# A minibinder against a Brevibacterium DUF302 protein

Target, a DUF302 domain-containing protein from Brevibacterium: MDAINHTMLVNRVLSSIKQQRPDLSEHVSHMSGSPAVGVKLQLSRDRSIMFAWVRDKSVVQWMIATPDQTLTPLRSGETVDDIASRLIEAFDRFAD

Starting binder, 83 residues: SPEARKSEYLGKQFKIIVKNNKNLLKELKKLDPKAGKKFEKKLKKLIKAAKGFENFSIEEKEKRLDEVHENLDKLVEVVEAKQ

Predicted starting complex, target first:
Amino acid sequence: MDAINHTMLVNRVLSSIKQQRPDLSEHVSHMSGSPAVGVKLQLSRDRSIMFAWVRDKSVVQWMIATPDQTLTPLRSGETVDDIASRLIEAFDRFAD
Amino acid sequence: SPEARKSEYLGKQFKIIVKNNKNLLKELKKLDPKAGKKFEKKLKKLIKAAKGFENFSIEEKEKRLDEVHENLDKLVEVVEAKQ
């Protein structure tokens, strides 16, 4: 049940990124496997923005990870489009 | 080479998207067996069309990836509507 909801959320976020910024379609991809299912925006070979279901200390939750190794949780009430917008903003901020 | 790296990327994405299709299909079969049967038939055709994916051109790999992605989008909509 949770795995199905996670897969659906990931797909909706990815689709929202493609709708908001079609030019980023080649950069956005699904993440799968251990430990996390998620969405990745690839900046370069070793730099990416990630949205994933991850363990951070004792909490397991959705997090946005940026190349500066910052992990930021979702906020209450964020929509799929809000999450996608945050990922796009992070991509643009870290783009060289 | 850039082409080899793109080919590897497309292969990895294809596997992930097919797995996600299968997971949602399993759920759809529980919620609406008739719709599940319809989507199962479609997914099987898409997987069969992608046999030998590793040997496809980049353009063909992109086409097959797009097809399974579109099917996943439709599955998400249908499952969400029936929950």

The site combines a target helix, presenting I4, T7, M8, N11 and R12, with a target strand carrying S29 to S32. Binder helix 1 spans both, while helix 3 lies mainly along the target helix. All structures and binding effects described here are computed predictions, not laboratory measurements.

Each step changes the template, meaning the best design so far, and is compared with it. Residues belong to the binder unless marked as the target's.

## Helix 1, between the target's helix and strand

Q: Step 1 is N20Q, lengthening an amide side chain that rests against target T7. Is it predicted to strengthen or weaken binding?

A: It is predicted to weaken binding greatly. No reliable bound arrangement emerges, so there are no new contacts to explain why.

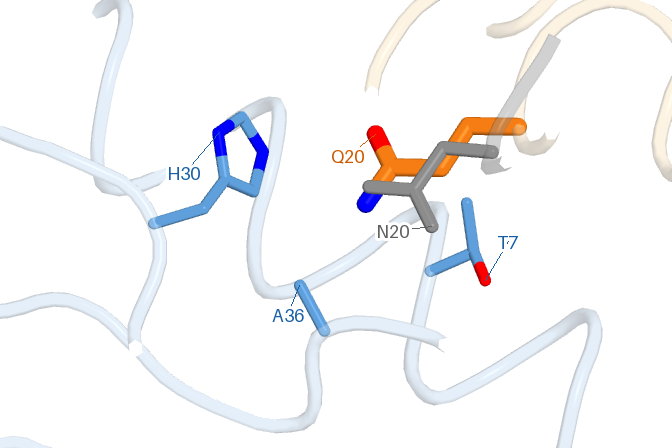
N20Q beside target T7, H30 and A36, with the old side chain gray, the new one orange and target residues blue. Here and below, any dashes link polar atoms that lie close in one sampled model; some don't hold up in repeat predictions, and the text doesn't count them.

Q: Step 2 is Q13N/L24M. Q13 lies against target S29 and hydrogen-bonds to the backbone of target H30; L24 nestles among target I4, T7 and M8. Would binding get stronger?

A: No, predicted binding is far weaker, and the binder's placement is uncertain. The shorter amide may miss the strand, or methionine may fit less snugly, but the two effects cannot be separated.

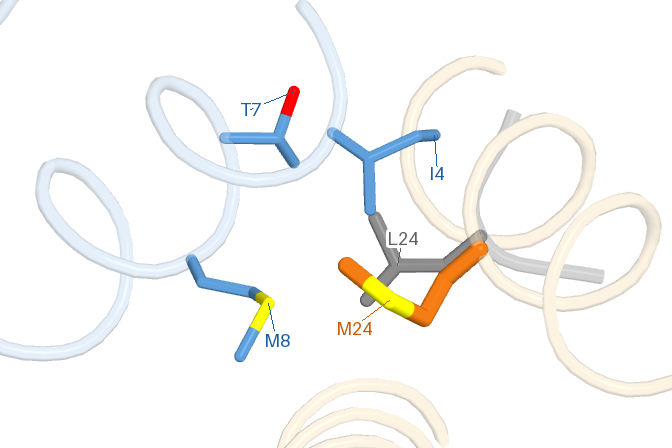
L24M beside target I4, T7 and M8.

Q: Step 3 is R5M/N23G/L24Y. R5 sits near the like charge of target R45, N23 grazes target I4, and L24 meets target I4, T7 and M8. Should this variant bind worse than the template?

A: Yes, it is expected to bind much worse, with no dependable docking. Tyrosine's bulk or glycine's tendency to loosen helices could outweigh any relief from charge repulsion.

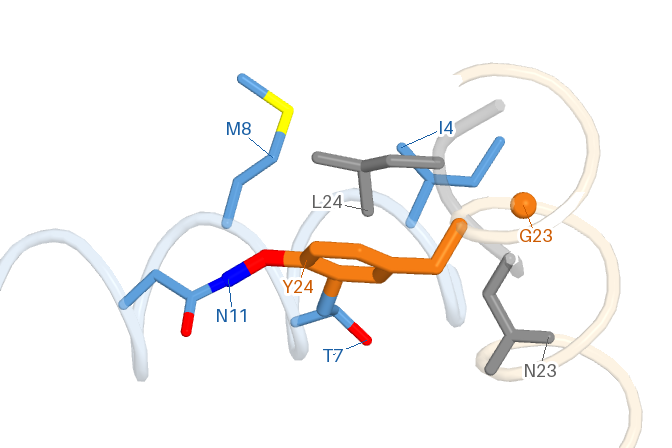
L24Y and N23G with target I4, T7, M8 and N11.

Q: Step 4, Q13Y, replaces the glutamine that touches target S29 and bonds to the backbone of target H30. Is it affinity-enhancing, affinity-reducing or neutral?

A: It is predicted to be strongly affinity-reducing, and the complex is poorly defined. A rigid ring probably cannot reproduce glutamine's hydrogen bond to the strand.

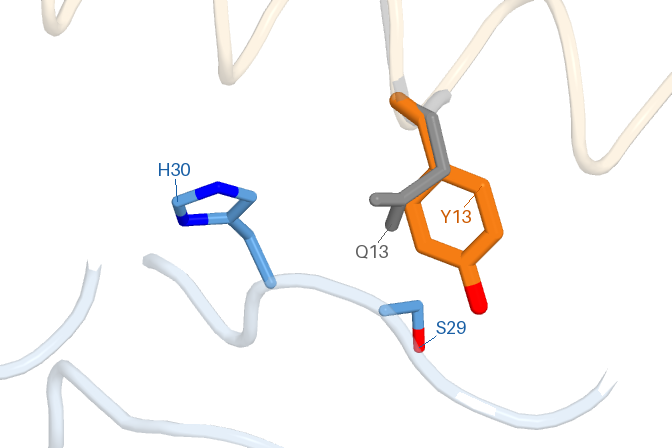
Q13Y laid onto the template's pose, beside target S29 and H30.

## Along the target helix

Q: Step 5, E77D, shortens an acidic helix 3 side chain that has no lasting target contact. How would it change engagement?

A: It strengthens modelled engagement and enters the template. D77 forms a salt bridge with target R12, and H69 gains a hydrogen bond to target K18. The charge is unchanged, so the shorter side chain likely positions it better.

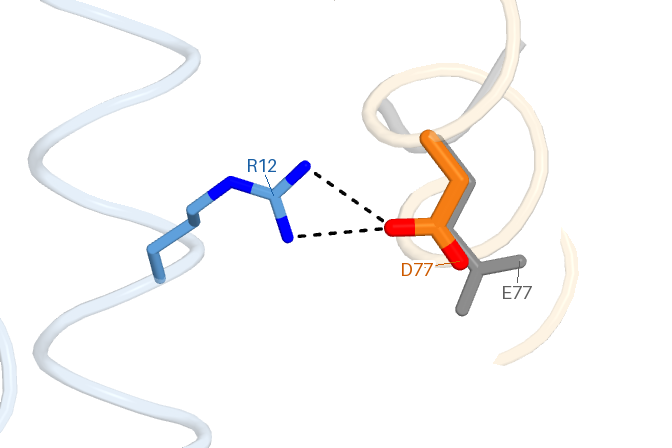
E77D beside target R12.

Q: Step 6 is N23I, in helix 1, where asparagine only brushes target I4. Would you keep it or drop it?

A: Keep it; predicted binding improves, and the template now carries E77D/N23I. I23 packs against target I4. This hydrophobic pairing seems to outweigh the loss of hydrogen bonds from Y9 to the backbone of target V28 and from H69 to target K18.

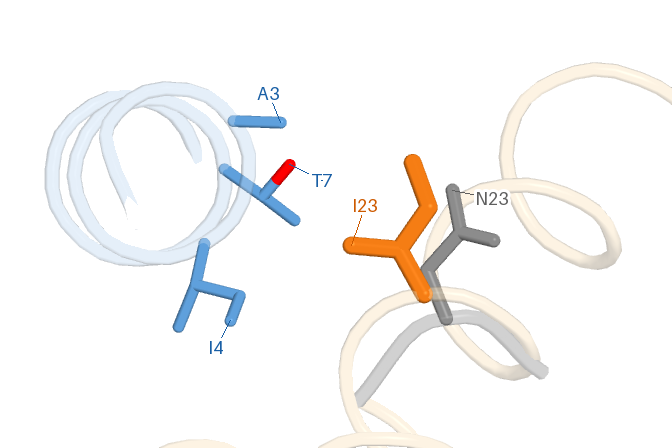
N23I with target A3, I4 and T7.

Q: Step 7 is N20Q/E62K. N20 leans on target T7, while E62 in helix 3 has no regular partner on the target. Is the pair predicted to strengthen or weaken binding?

A: It is predicted to strengthen binding, and both changes carry forward. Q20 still touches target T7 and adds hydrogen bonds to target N11 and H30; K62 stays unengaged. I23 reaches target A3, while D73 loses its bond to target N11. The new bonds plausibly help, but given step 1, any benefit from glutamine appears to depend on E62K, the intervening changes or both.

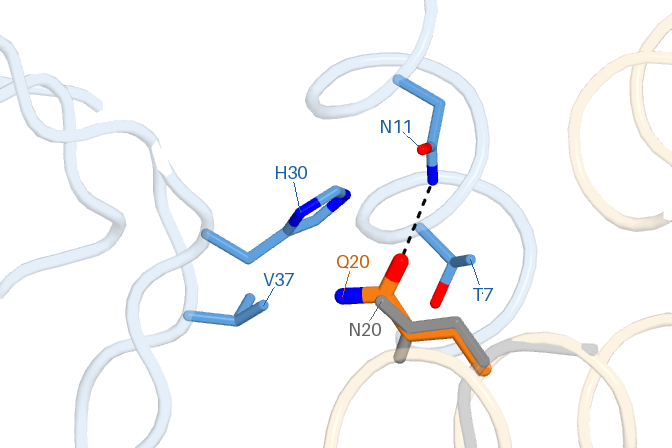
N20Q with target T7, N11, H30 and V37.

## Helix 1 and the binder's C-terminal end

Q: Step 8 is Y9F/Q20F/Q83S. Y9 in helix 1 contacts target S29, Q20 engages target T7, N11 and H30, and the terminal Q83 skims target I4, N5 and M8. Would binding get stronger?

A: No, computed binding weakens sharply, leaving no trustworthy pose. Phenylalanine cannot make Q20's hydrogen bonds, though either other change may contribute.

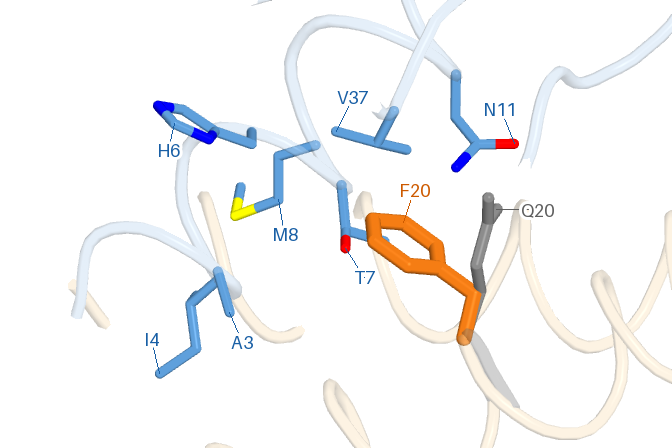
Q20F laid onto the template's pose, near target residues including T7, N11 and V37.

Q: Step 9 is L24Y/Q83F. L24 sits against target I4, T7 and M8, and Q83 lightly touches target I4, N5 and M8. Should this bind worse than the template?

A: Yes, far worse in the prediction, with no settled placement. L24Y also appears in step 3, which suggests crowding against the target helix, but it is never tested alone.

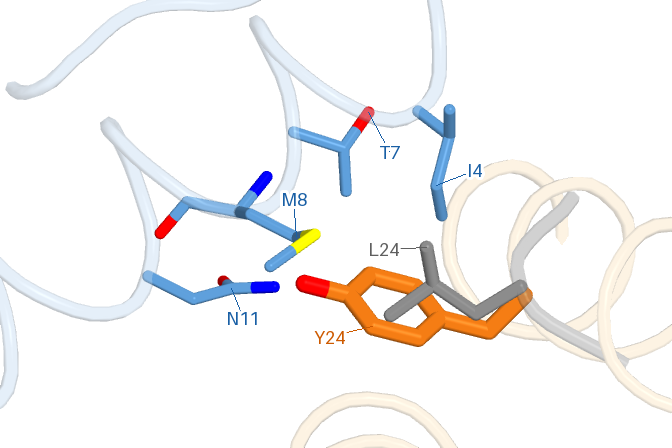
L24Y with target I4, T7, M8 and N11.

Q: Step 10, I23K, puts a charge where isoleucine covers target A3 and I4. How would you categorise its effect on affinity?

A: It is strongly affinity-reducing in the model. K23 still meets target I4 but not target A3, and Q20 loses its bond to target N11. Salt bridges from K6 and K62 to target E26 and a restored bond from D73 to target N11 do not compensate. This nonpolar patch probably suits a nonpolar partner.

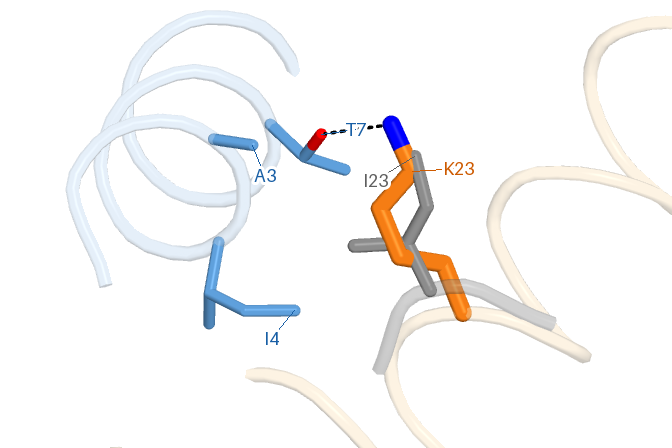
I23K beside target A3, I4 and T7.

Q: Step 11 is Q20H/V79E/E80Y. Q20 touches target T7 and bonds to target N11 and H30. In helix 3, V79 and E80 contact target M8, and E80 also pairs with target R12. How would engagement change?

A: Predicted engagement weakens greatly, and the binder cannot be placed reliably. Possible causes include a charge beside hydrophobic target M8, removal of the E80 salt bridge and altered bonding at position 20.

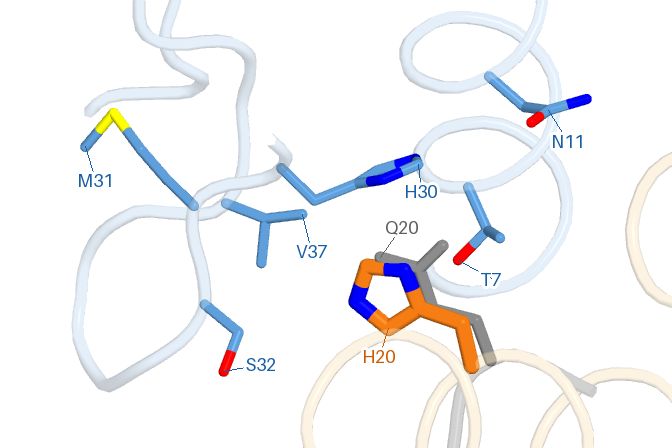
Q20H with target T7, N11, H30, M31, S32 and V37.

## Around target H30

Q: Step 12, I17V, trims a helix 1 side chain lying against target H30. Would you keep it or drop it?

A: Either way; predicted binding is about the same, and the template retains I17. Valine still reaches target H30, so the extra carbon seems dispensable.

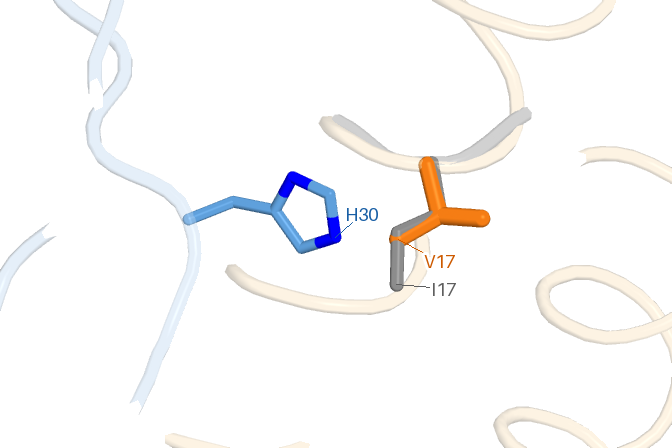
I17V beside target H30.

Q: Step 13 is Y9M/Q20Y/K62H. Y9 rests on target S29, Q20 engages target T7, N11 and H30, and K62 has no stable contact. Is this predicted to strengthen or weaken binding?

A: It is predicted to strengthen binding and becomes the template. Y20 packs against target T7, V10 and H30 and hydrogen-bonds to the backbone of target M31. K19 gains a bond to target S32, and H69 and D73 bond to target N11, while I23 leaves target A3. Neither M9 nor H62 steadily contacts the target, so tyrosine bridging helix and strand is the likeliest explanation, though this step does not isolate it.

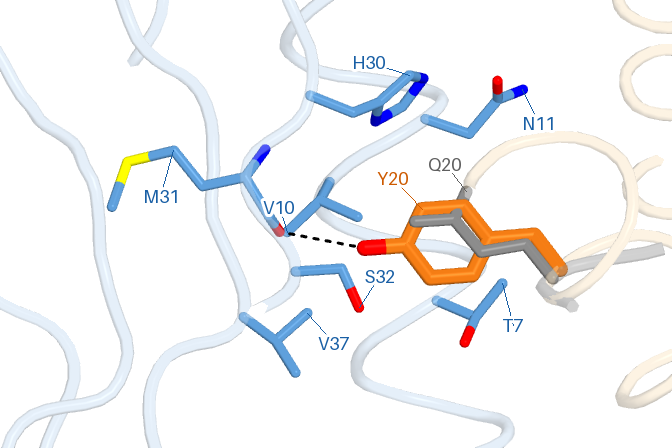
Q20Y with target T7, V10, N11, H30, M31, S32 and V37.

Q: Step 14, Y20N, removes the ring that touches target T7, V10 and H30 and bonds to target M31. Would binding get stronger?

A: No, it is expected to weaken. N20 reaches only target T7, and K19 loses its bond to target S32. This single change supports a contribution from tyrosine itself, probably through its reach to the strand.

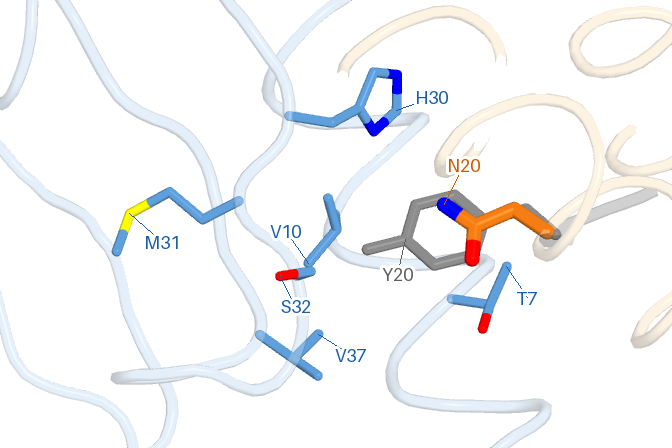
Y20N with target T7, V10, H30, M31, S32 and V37.

## Around target M8

Q: Step 15 is L24V/L72V/E80M. L24 contacts target I4, T7 and M8, L72 in helix 3 meets target N11, and E80 touches target M8 and pairs with target R12. Should this bind worse than the template?

A: Yes, predicted binding is far worse, with no convincing complex. The shorter valines may leave gaps, and methionine cannot form a salt bridge; their individual shares are unknown.

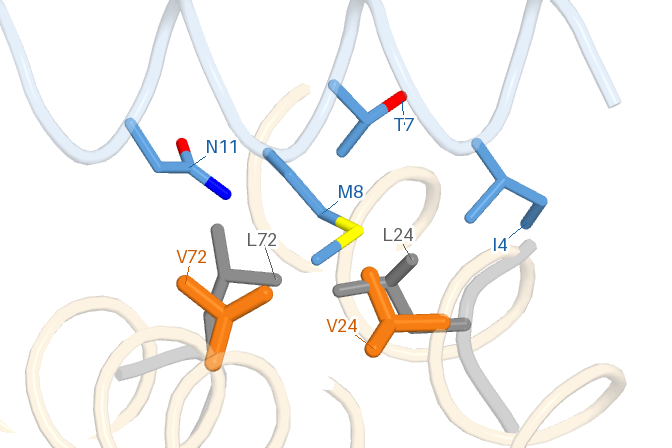
L24V and L72V with target I4, T7, M8 and N11.

Q: Step 16 is Y20F/E80D/Q83V. Y20 spans target T7, V10, H30 and M31, E80 engages target M8 and R12, and Q83 grazes target M1, I4, N5 and M8. Is it affinity-enhancing, affinity-reducing or neutral?

A: It is computed to be strongly affinity-reducing. F20 touches target T7, H30 and V37 but lacks the bond to target M31. D80 keeps the salt bridge but leaves target M8, and V83 makes no lasting contact. Q13 stops packing against target H30, while I23 regains target A3. The missing hydroxyl and lost packing may both matter.

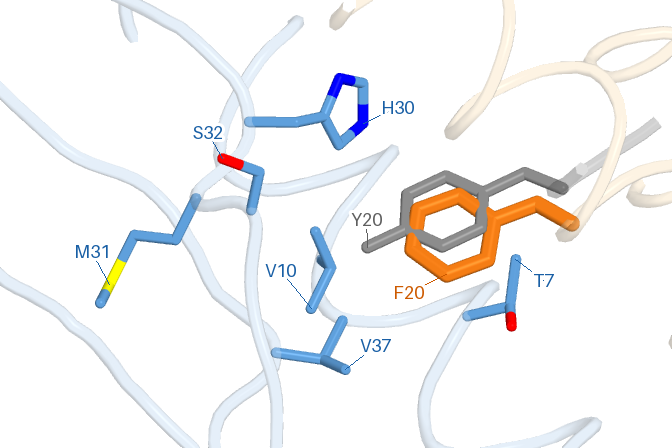
Y20F with target T7, V10, H30, M31, S32 and V37.

Q: Step 17 is Q83V alone, replacing the glutamine that brushes target M1, I4, N5 and M8. Would you keep it or drop it?

A: Drop it; predicted binding suffers. Valine holds no steady contact, so glutamine's light touches may be useful. The loss is smaller than in step 16, suggesting that Y20F, E80D or both add a cost there.

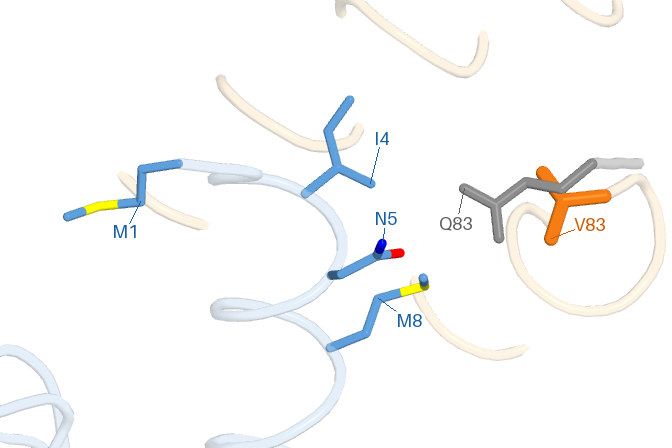
Q83V with target M1, I4, N5 and M8.

## The whole interface

The best design comes from step 13. It carries Y9M/N20Y/N23I/E62H/E77D relative to the start and is predicted to bind far better, with a confidently modelled interface.

Final binder: SPEARKSEMLGKQFKIIVKYNKILLKELKKLDPKAGKKFEKKLKKLIKAAKGFENFSIEEKHKRLDEVHENLDKLVDVVEAKQ

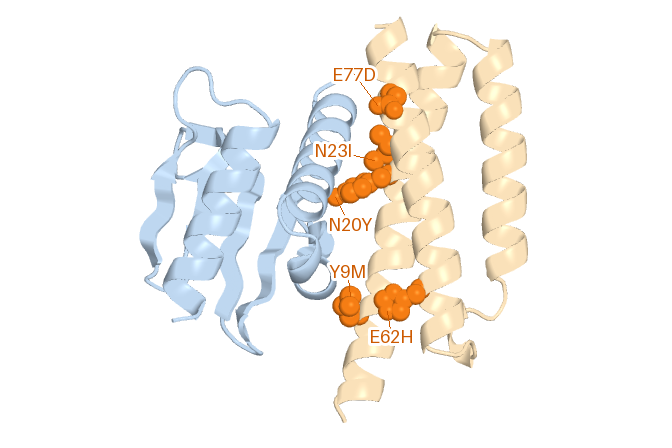
The final complex, with the target pale blue, the binder pale orange and side chains that differ from the start as orange spheres.

On helix 1, the predictions favor tyrosine at 20, bridging the target's helix and strand, and hydrophobic isoleucine at 23 against target I4. They favor keeping glutamine at 13 for its bond to the strand backbone, and accept isoleucine or valine at 17. On helix 3, they favor the short acid D77 opposite target R12.

Evidence from combined changes also supports keeping leucine at 24 and 72, nonpolar V79 by target M8, and E80, long enough to reach both target M8 and R12. M9 and H62 are carried along without a demonstrated benefit of their own.

The predictions argue against tyrosine at 13, lysine at 23 and valine at 83. Less conclusively, they argue against resizing L24 or removing the Y20 hydroxyl.